Minibinder variants against a DUF1488 domain-containing protein

The target is a DUF1488 domain-containing protein from Hyphomicrobiales.

Target sequence: MEIYHRYRENAVAPGSIAVKFYHSGDQIRGFLREVTPPGDDDTIFPGEEMEPHAAFRAARNKMSGDVMRPIYVELSEGVNWNPAWGQLE

Starting binder: GLKLRRMVFQYKLPLSRSKEEVERFAEEKAEELRKEYDIVEISIIVEKSGKSWDVLVPIKYWEEEN

A model of the two together, with the target as the first chain:
């Protein structure tokens, strides 16, 4: 069972990887982003839109040198966590 | 040939902006993307997130692959 951590503004170290999920029509899709320092005006450059399992794999791949790094998850309004993805803490 | 690609653009705006101003910004960005990409699908998501507005513009588009 995979364990993921809720993203909370100003409570996640800059440089951490977060996955943001949103509704794309009838589907949930996501993209990866790097958490920036507090107070930055974040114009985030384009990212690949992925289905959820691909997004989790991509996030894990970015952490290939440290398998214990947490993956943070940000859920857009109206997106419910799917227990099939794992445990969200 | 042509390959179907998916991307999403994210923008953050200060909460001092009204929702109408943020929606206008989002529509302007979407229009810029329609000029830059061969768009199949495009949408706009506007939401408050912490201390800012989040604007997401997911696109599905054709890309020339050589």
């Amino acid at each position: 069972m995979e364990i993921y951590h809720r993203y909370r503004e100003n409570a996640v170290a800059p440089g951490s990887i977060a996955v943001k999920f949103y509704h794309s029509g009838d589907q949930i899709r996501g993209f990866l982003r790097e958490v920036t320092p507090p107070g930055d005006d974040d114009t985030i450059f384009p990212g690949e839109e992925m289905e959820p399992h691909a997004a989790f794999r991509a996030a894990r791949n970015k952490m290939s040198g440290d398998v214990m790094r947490p993956i943070y998850v940000e859920l857009s309004e109206g997106v419910n966590w799917n227990p099939a993805w794992g445990q969200l803490e | 040939g042509l390959k179907l690609r998916r991307m999403v653009f994210q923008y953050k705006l200060p909460l001092s902006r009204s929702k109408e101003e943020v929606e206008r910004f989002a529509e302007e960005k979407a229009e810029e993307l329609r000029k830059e990409y061969d768009i199949v699908e495009i949408s706009i998501i506007v939401e408050k997130s912490g201390k800012s507005w989040d604007v997401l513009v997911p696109i599905k588009y054709w890309e020339e692959e050589n």

Every structure and binding effect described here is predicted by computation, not measured.

1. Y11K/S52K changes the binder's Tyr11, which grazes target Asp42 from strand 1, and Ser52, which has no stable contact from strand 4. The variant is more likely to bind than the starting design, by the model, and becomes the reference for comparison and further swaps. Lys11 forms a salt bridge with target Asp41, while Lys52 only brushes Glu9, Gly39 and Asp40. Positive charge probably suits this acidic loop, though neither swap is tested alone.

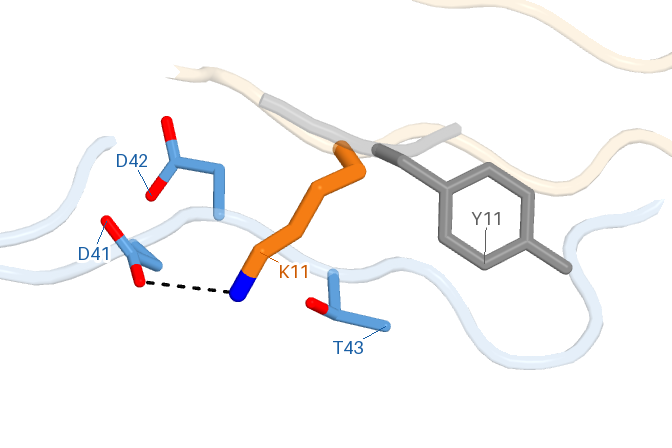
Y11K beside target Asp41, Asp42 and Thr43, with the old side chain gray, the new one orange and target residues blue. Each close-up shows one of several predicted models, with close polar atoms joined by dashes; the discussion ignores those that don't recur across predictions.

2. R6S/K52Y replaces the lightly touching Lys52 and strand 1's Arg6, which lies against target Arg29 and holds Glu49 by a salt bridge and a backbone hydrogen bond. The predicted effect is negative. No reliable complex is modelled, so the cost of removing two positive charges near acidic target residues is only a possible explanation.

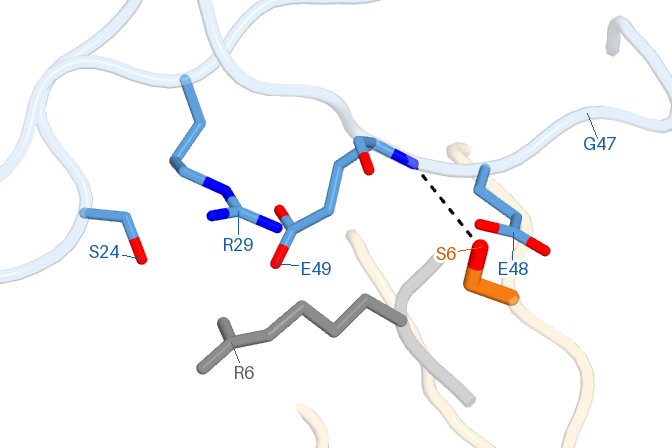
R6S near target Ser24, Arg29 and Glu49.

3. K11R/I45T alters Lys11, the partner of target Asp41, and Ile45, which rests on target Tyr22 from strand 3. The variant is inferior by the score, and its placement is uncertain. Arginine keeps the charge, so the smaller, more polar threonine is a plausible culprit, but the swaps are not separated.

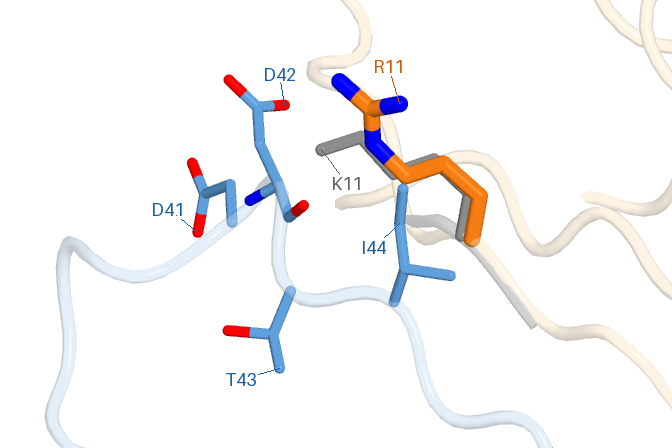
K11R beside target residues Asp41 to Ile44.

4. R6Q/K29Y exchanges Arg6, paired with target Glu49, and Lys29, a helix residue without a lasting target contact. The model makes this variant less likely to bind. Gln6 keeps the backbone bond but loses the salt bridge, and Tyr29 reaches target Ile44. The binder's Lys51 also loses its backbone bond to target Glu9. The new packing may not repay these polar losses.

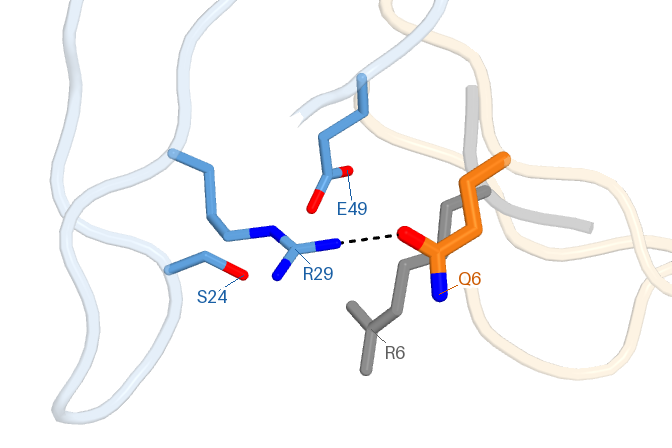
R6Q with target Ser24, Arg29 and Glu49.

5. I45W/L56D changes Ile45, on target Tyr22, and strand 4's Leu56, on both Tyr22 and Phe31. The predicted effect is negative, with no dependable binding geometry. Burying aspartate against aromatic rings is usually costly, and tryptophan may be too bulky, so either could be responsible.

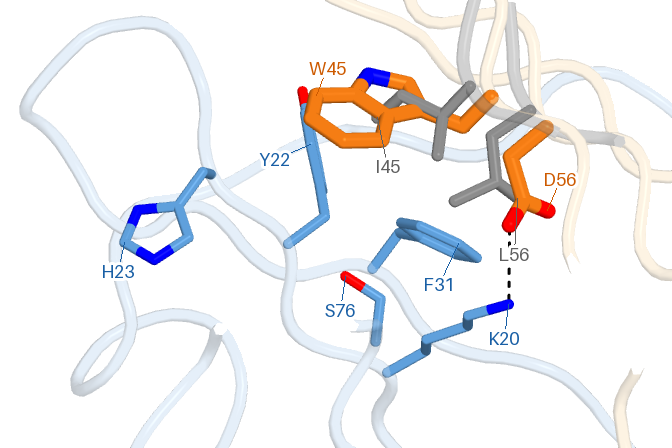
I45W/L56D near target Lys20, Tyr22 and Phe31.

6. P58I replaces a strand 4 proline that lies against target Tyr22. The score is essentially unchanged, and the reference stays. Ile58 touches the same ring, and the binder's Val8 gains contact with target Tyr22 and Glu49. Either nonpolar side chain seems adequate at 58.

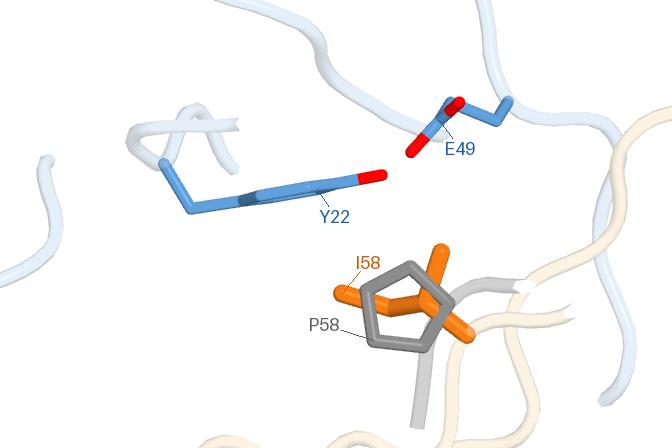
P58I with target Tyr22 and Glu49.

7. R6E/M7L reverses the charge facing target Arg29 and Glu49 and replaces neighbouring Met7, which rests on target Pro46. By the model, the variant is less likely to bind. Glu6 forms a salt bridge with Arg29 but sits near the like-charged Glu49, while Leu7 only skims Pro46 through Glu49. The switch of partners or the looser packing could account for the decline.

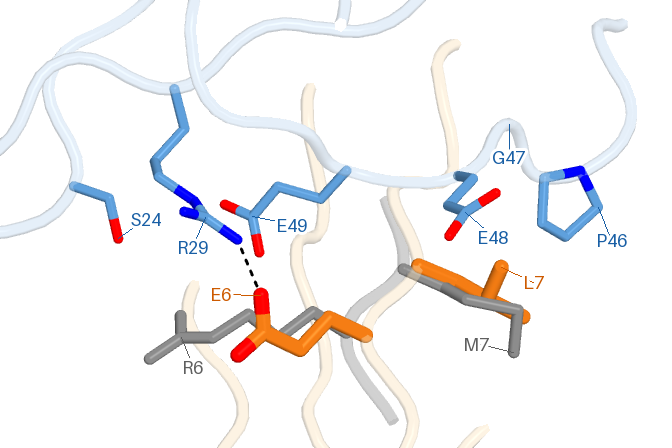
R6E/M7L with target Arg29 and Pro46 to Glu49.

8. R6K/K51Y swaps Arg6, the partner of target Glu49, and loop residue Lys51, which has a backbone hydrogen bond to target Glu9. The predicted effect is neutral, so neither is kept. Tyr51 lies against Glu9, and Lys6 retains only the backbone bond to Glu49. That salt bridge therefore looks dispensable here, although keeping a positive charge may still help.

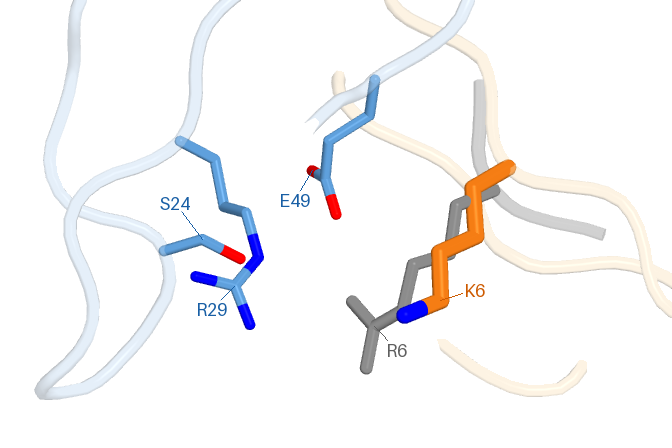
R6K with target Ser24, Arg29 and Glu49.

9. R6Q/E47I changes Arg6, again at target Glu49, and strand 3's Glu47, which forms a salt bridge with target Lys20 and hydrogen bonds to Ser76 and the Glu77 backbone. The variant is inferior by the score. Ile47 hardly reaches Ser76, and strand 1 slips: Gln6 now pairs with target Gly47, and Val8 with target Phe45. Losing two polar anchors may allow this shift in register.

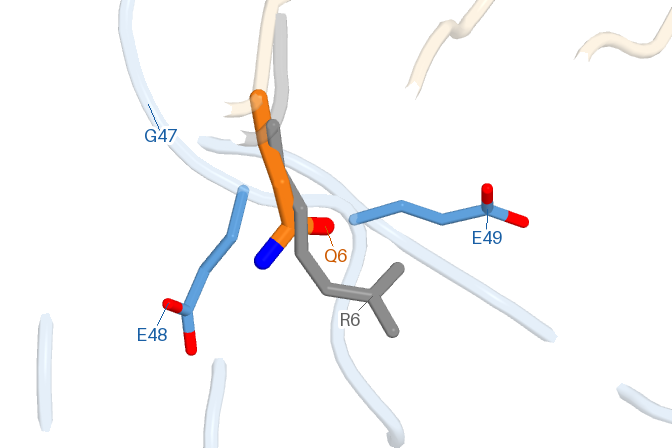
R6Q near target Gly47, Glu48 and Glu49, with the old binder laid onto the new pose.

10. Q10S shortens Gln10 in strand 1, which touches target Phe31 and shares a backbone hydrogen bond with Ile44. The variant is far more likely to bind, by the model, and becomes the reference. Ser10 keeps both interactions, while the binder's Met7, Val8 and Lys12 gain contacts with target Phe45, Gly47 and Asp42, respectively. A smaller side chain probably lets the strand settle more closely.

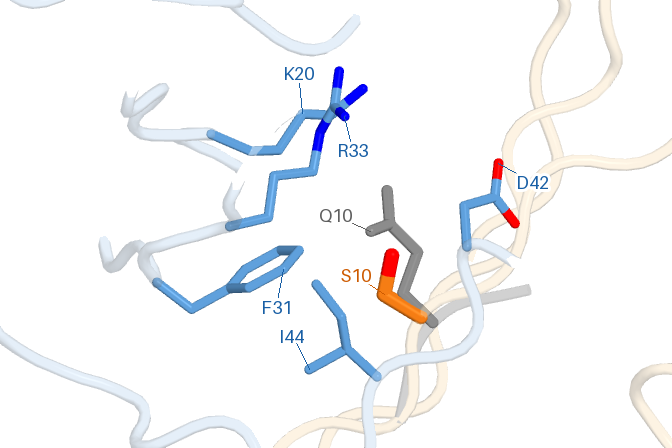
Q10S among target Phe31, Arg33, Asp42 and Ile44.

11. S16T/K29L alters a loop serine and the helix lysine, neither in steady contact with the target. The score stays about level, and the reference is retained. Thr16 remains free, Leu29 meets target Ile44, and strand 1 trades some contacts for others. Reaching Ile44 from the helix appears to bring no net benefit.

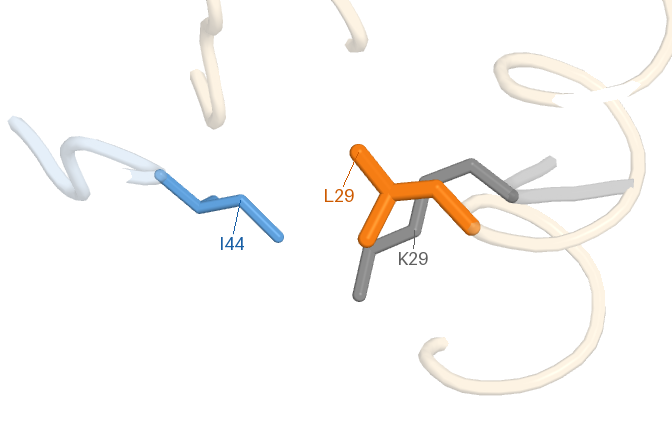
K29L beside target Ile44.

12. E47L replaces the glutamate linked to target Lys20, Ser76 and Glu77. The predicted effect is strongly negative. Leu47 merely leans on Glu77, and the binder's Ser49 loses its hydrogen bond to target Glu74, though other polar contacts appear. This single swap suggests that the carboxylate's bonds far outweigh its repulsion from Glu77.

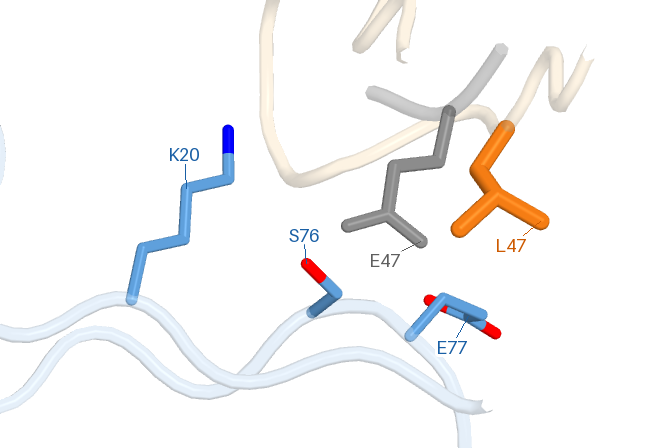
E47L with target Lys20, Ser76 and Glu77.

13. M7R/L56I changes Met7, on target Phe45 and Pro46, and Leu56, on target Lys20, Tyr22 and Phe31. The variant is superior by the score and becomes the reference. Arg7 touches only Pro46, and Ile56 keeps all of leucine's partners. The contacts do not explain the gain, though isoleucine's preference for strands may contribute.

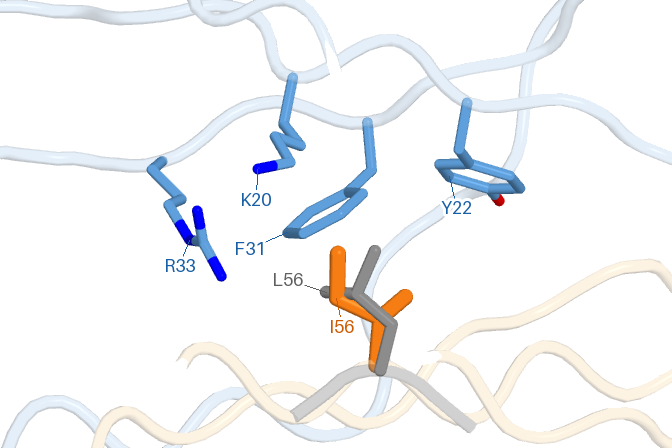
L56I with target Lys20, Tyr22, Phe31 and Arg33.

14. R7V replaces the arginine lying on target Pro46. The variant is about as likely to bind, by the model, so Arg7 stays. Val7 touches both Phe45 and Pro46 of the target. Position 7 apparently needs no charge, which hints, without proving, that Ile56 supplied the preceding gain.

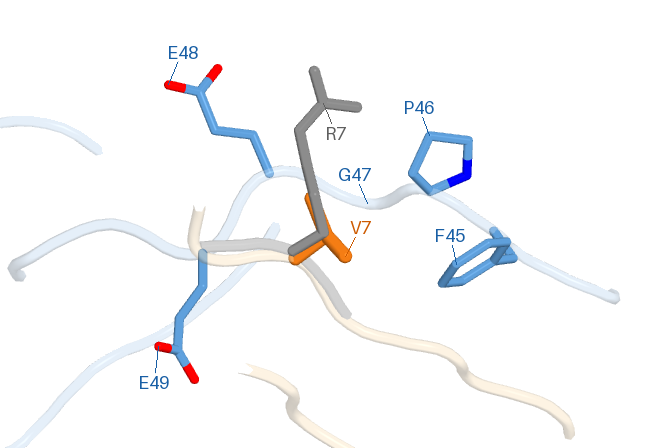
R7V beside target residues Phe45 to Glu49.

15. S10N/P58I changes Pro58, on target Tyr22, and Ser10, which in this reference touches target Phe31 and hydrogen bonds to Arg33 and the Ile44 backbone. The variant is far inferior by the score. Asn10 keeps only the Phe31 contact, Ile58 still meets Tyr22, and the binder's Asp54 loses a salt bridge to target Arg33. Because P58I was neutral on an earlier reference, crowding by asparagine is the likelier cause.

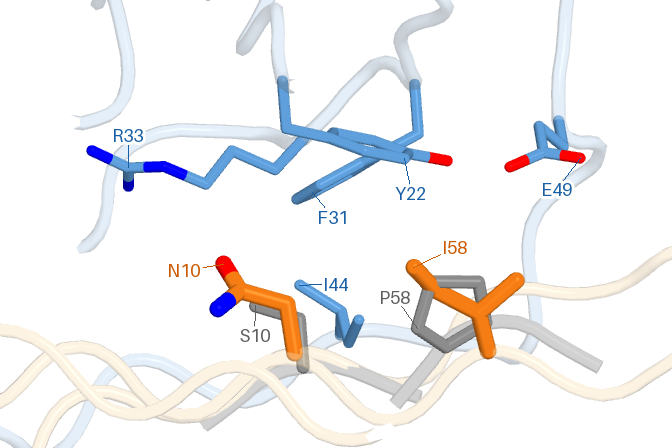
S10N/P58I with target Tyr22, Phe31, Arg33 and Ile44.

16. L33E/K51G replaces Leu33, which reaches target Phe45 from the helix, and Lys51, with its backbone bond to target Glu9. The predicted effect is negative. Neither new residue holds a contact, and the binder's Tyr37 and Ile59 also leave Phe45, although Lys52 gains a salt bridge with Glu9. Glutamate may break up the nonpolar cluster around Phe45, and glycine may loosen the loop.

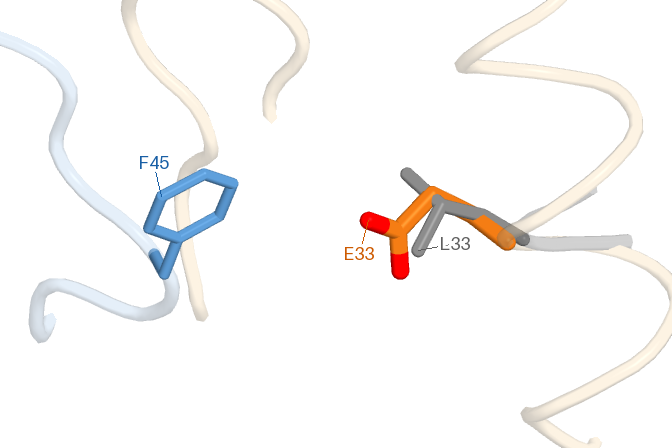
L33E near target Phe45.

17. R6Q/E47K removes the charge facing target Glu49 and reverses the one facing target Lys20. The model finds the variant much less likely to bind and cannot place it reliably. Repulsion between Lys47 and target Lys20 would fit the other results at 47, but Gln6 may contribute too.

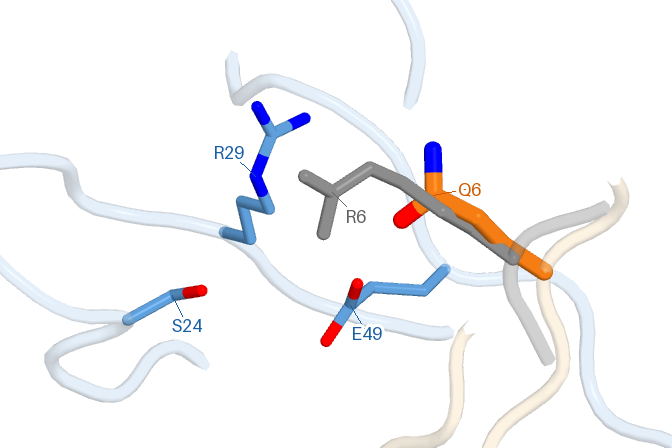
R6Q near target Ser24, Arg29 and Glu49, with the variant laid onto the earlier design's pose.

The best design is variant 13, which carries M7R/Q10S/Y11K/S52K/L56I. It is far superior to the start by the score, and its interface is modelled with confidence.

Final binder: GLKLRRRVFSKKLPLSRSKEEVERFAEEKAEELRKEYDIVEISIIVEKSGKKWDVIVPIKYWEEEN

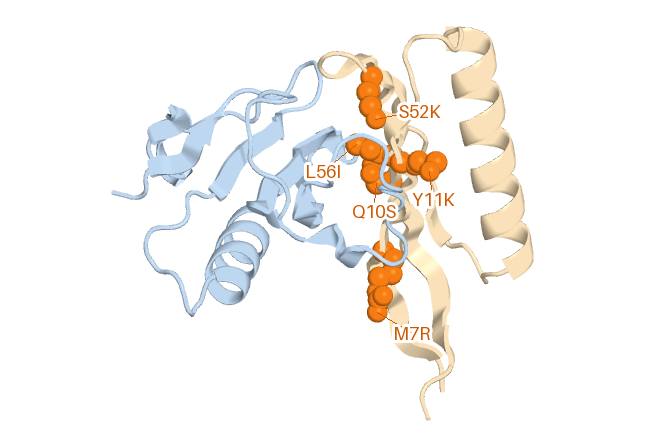
The final complex, with the target pale blue, the binder pale orange and side chains that differ from the start as orange spheres.

The predictions favor a binder strand whose positions 6, 8 and 10 pair through the backbone with target Glu49, Gly47 and Ile44. Serine does much better at 10 than glutamine, and apparently than asparagine. Position 7 accepts arginine or valine. Positive residues seem to suit 6 and 11, near target Glu49 and Asp41, although the evidence comes from paired swaps.

The favored designs also cover the target's aromatic rings with nonpolar side chains: binder Val8, Ile45, Ile56 and Pro58 at Tyr22 and Phe31, and Phe9, Leu33, Tyr37 and Ile59 around Phe45. Binder Glu47 anchors the polar site at target Lys20 and Ser76, with Asp54 bridging Lys20 and Arg33. The predictions argue against hydrophobic or positive residues at 47 and anything larger than serine at 10. Less firmly, they discourage acids at 33 or 56, threonine or tryptophan at 45, and loss of the positive charge at 6.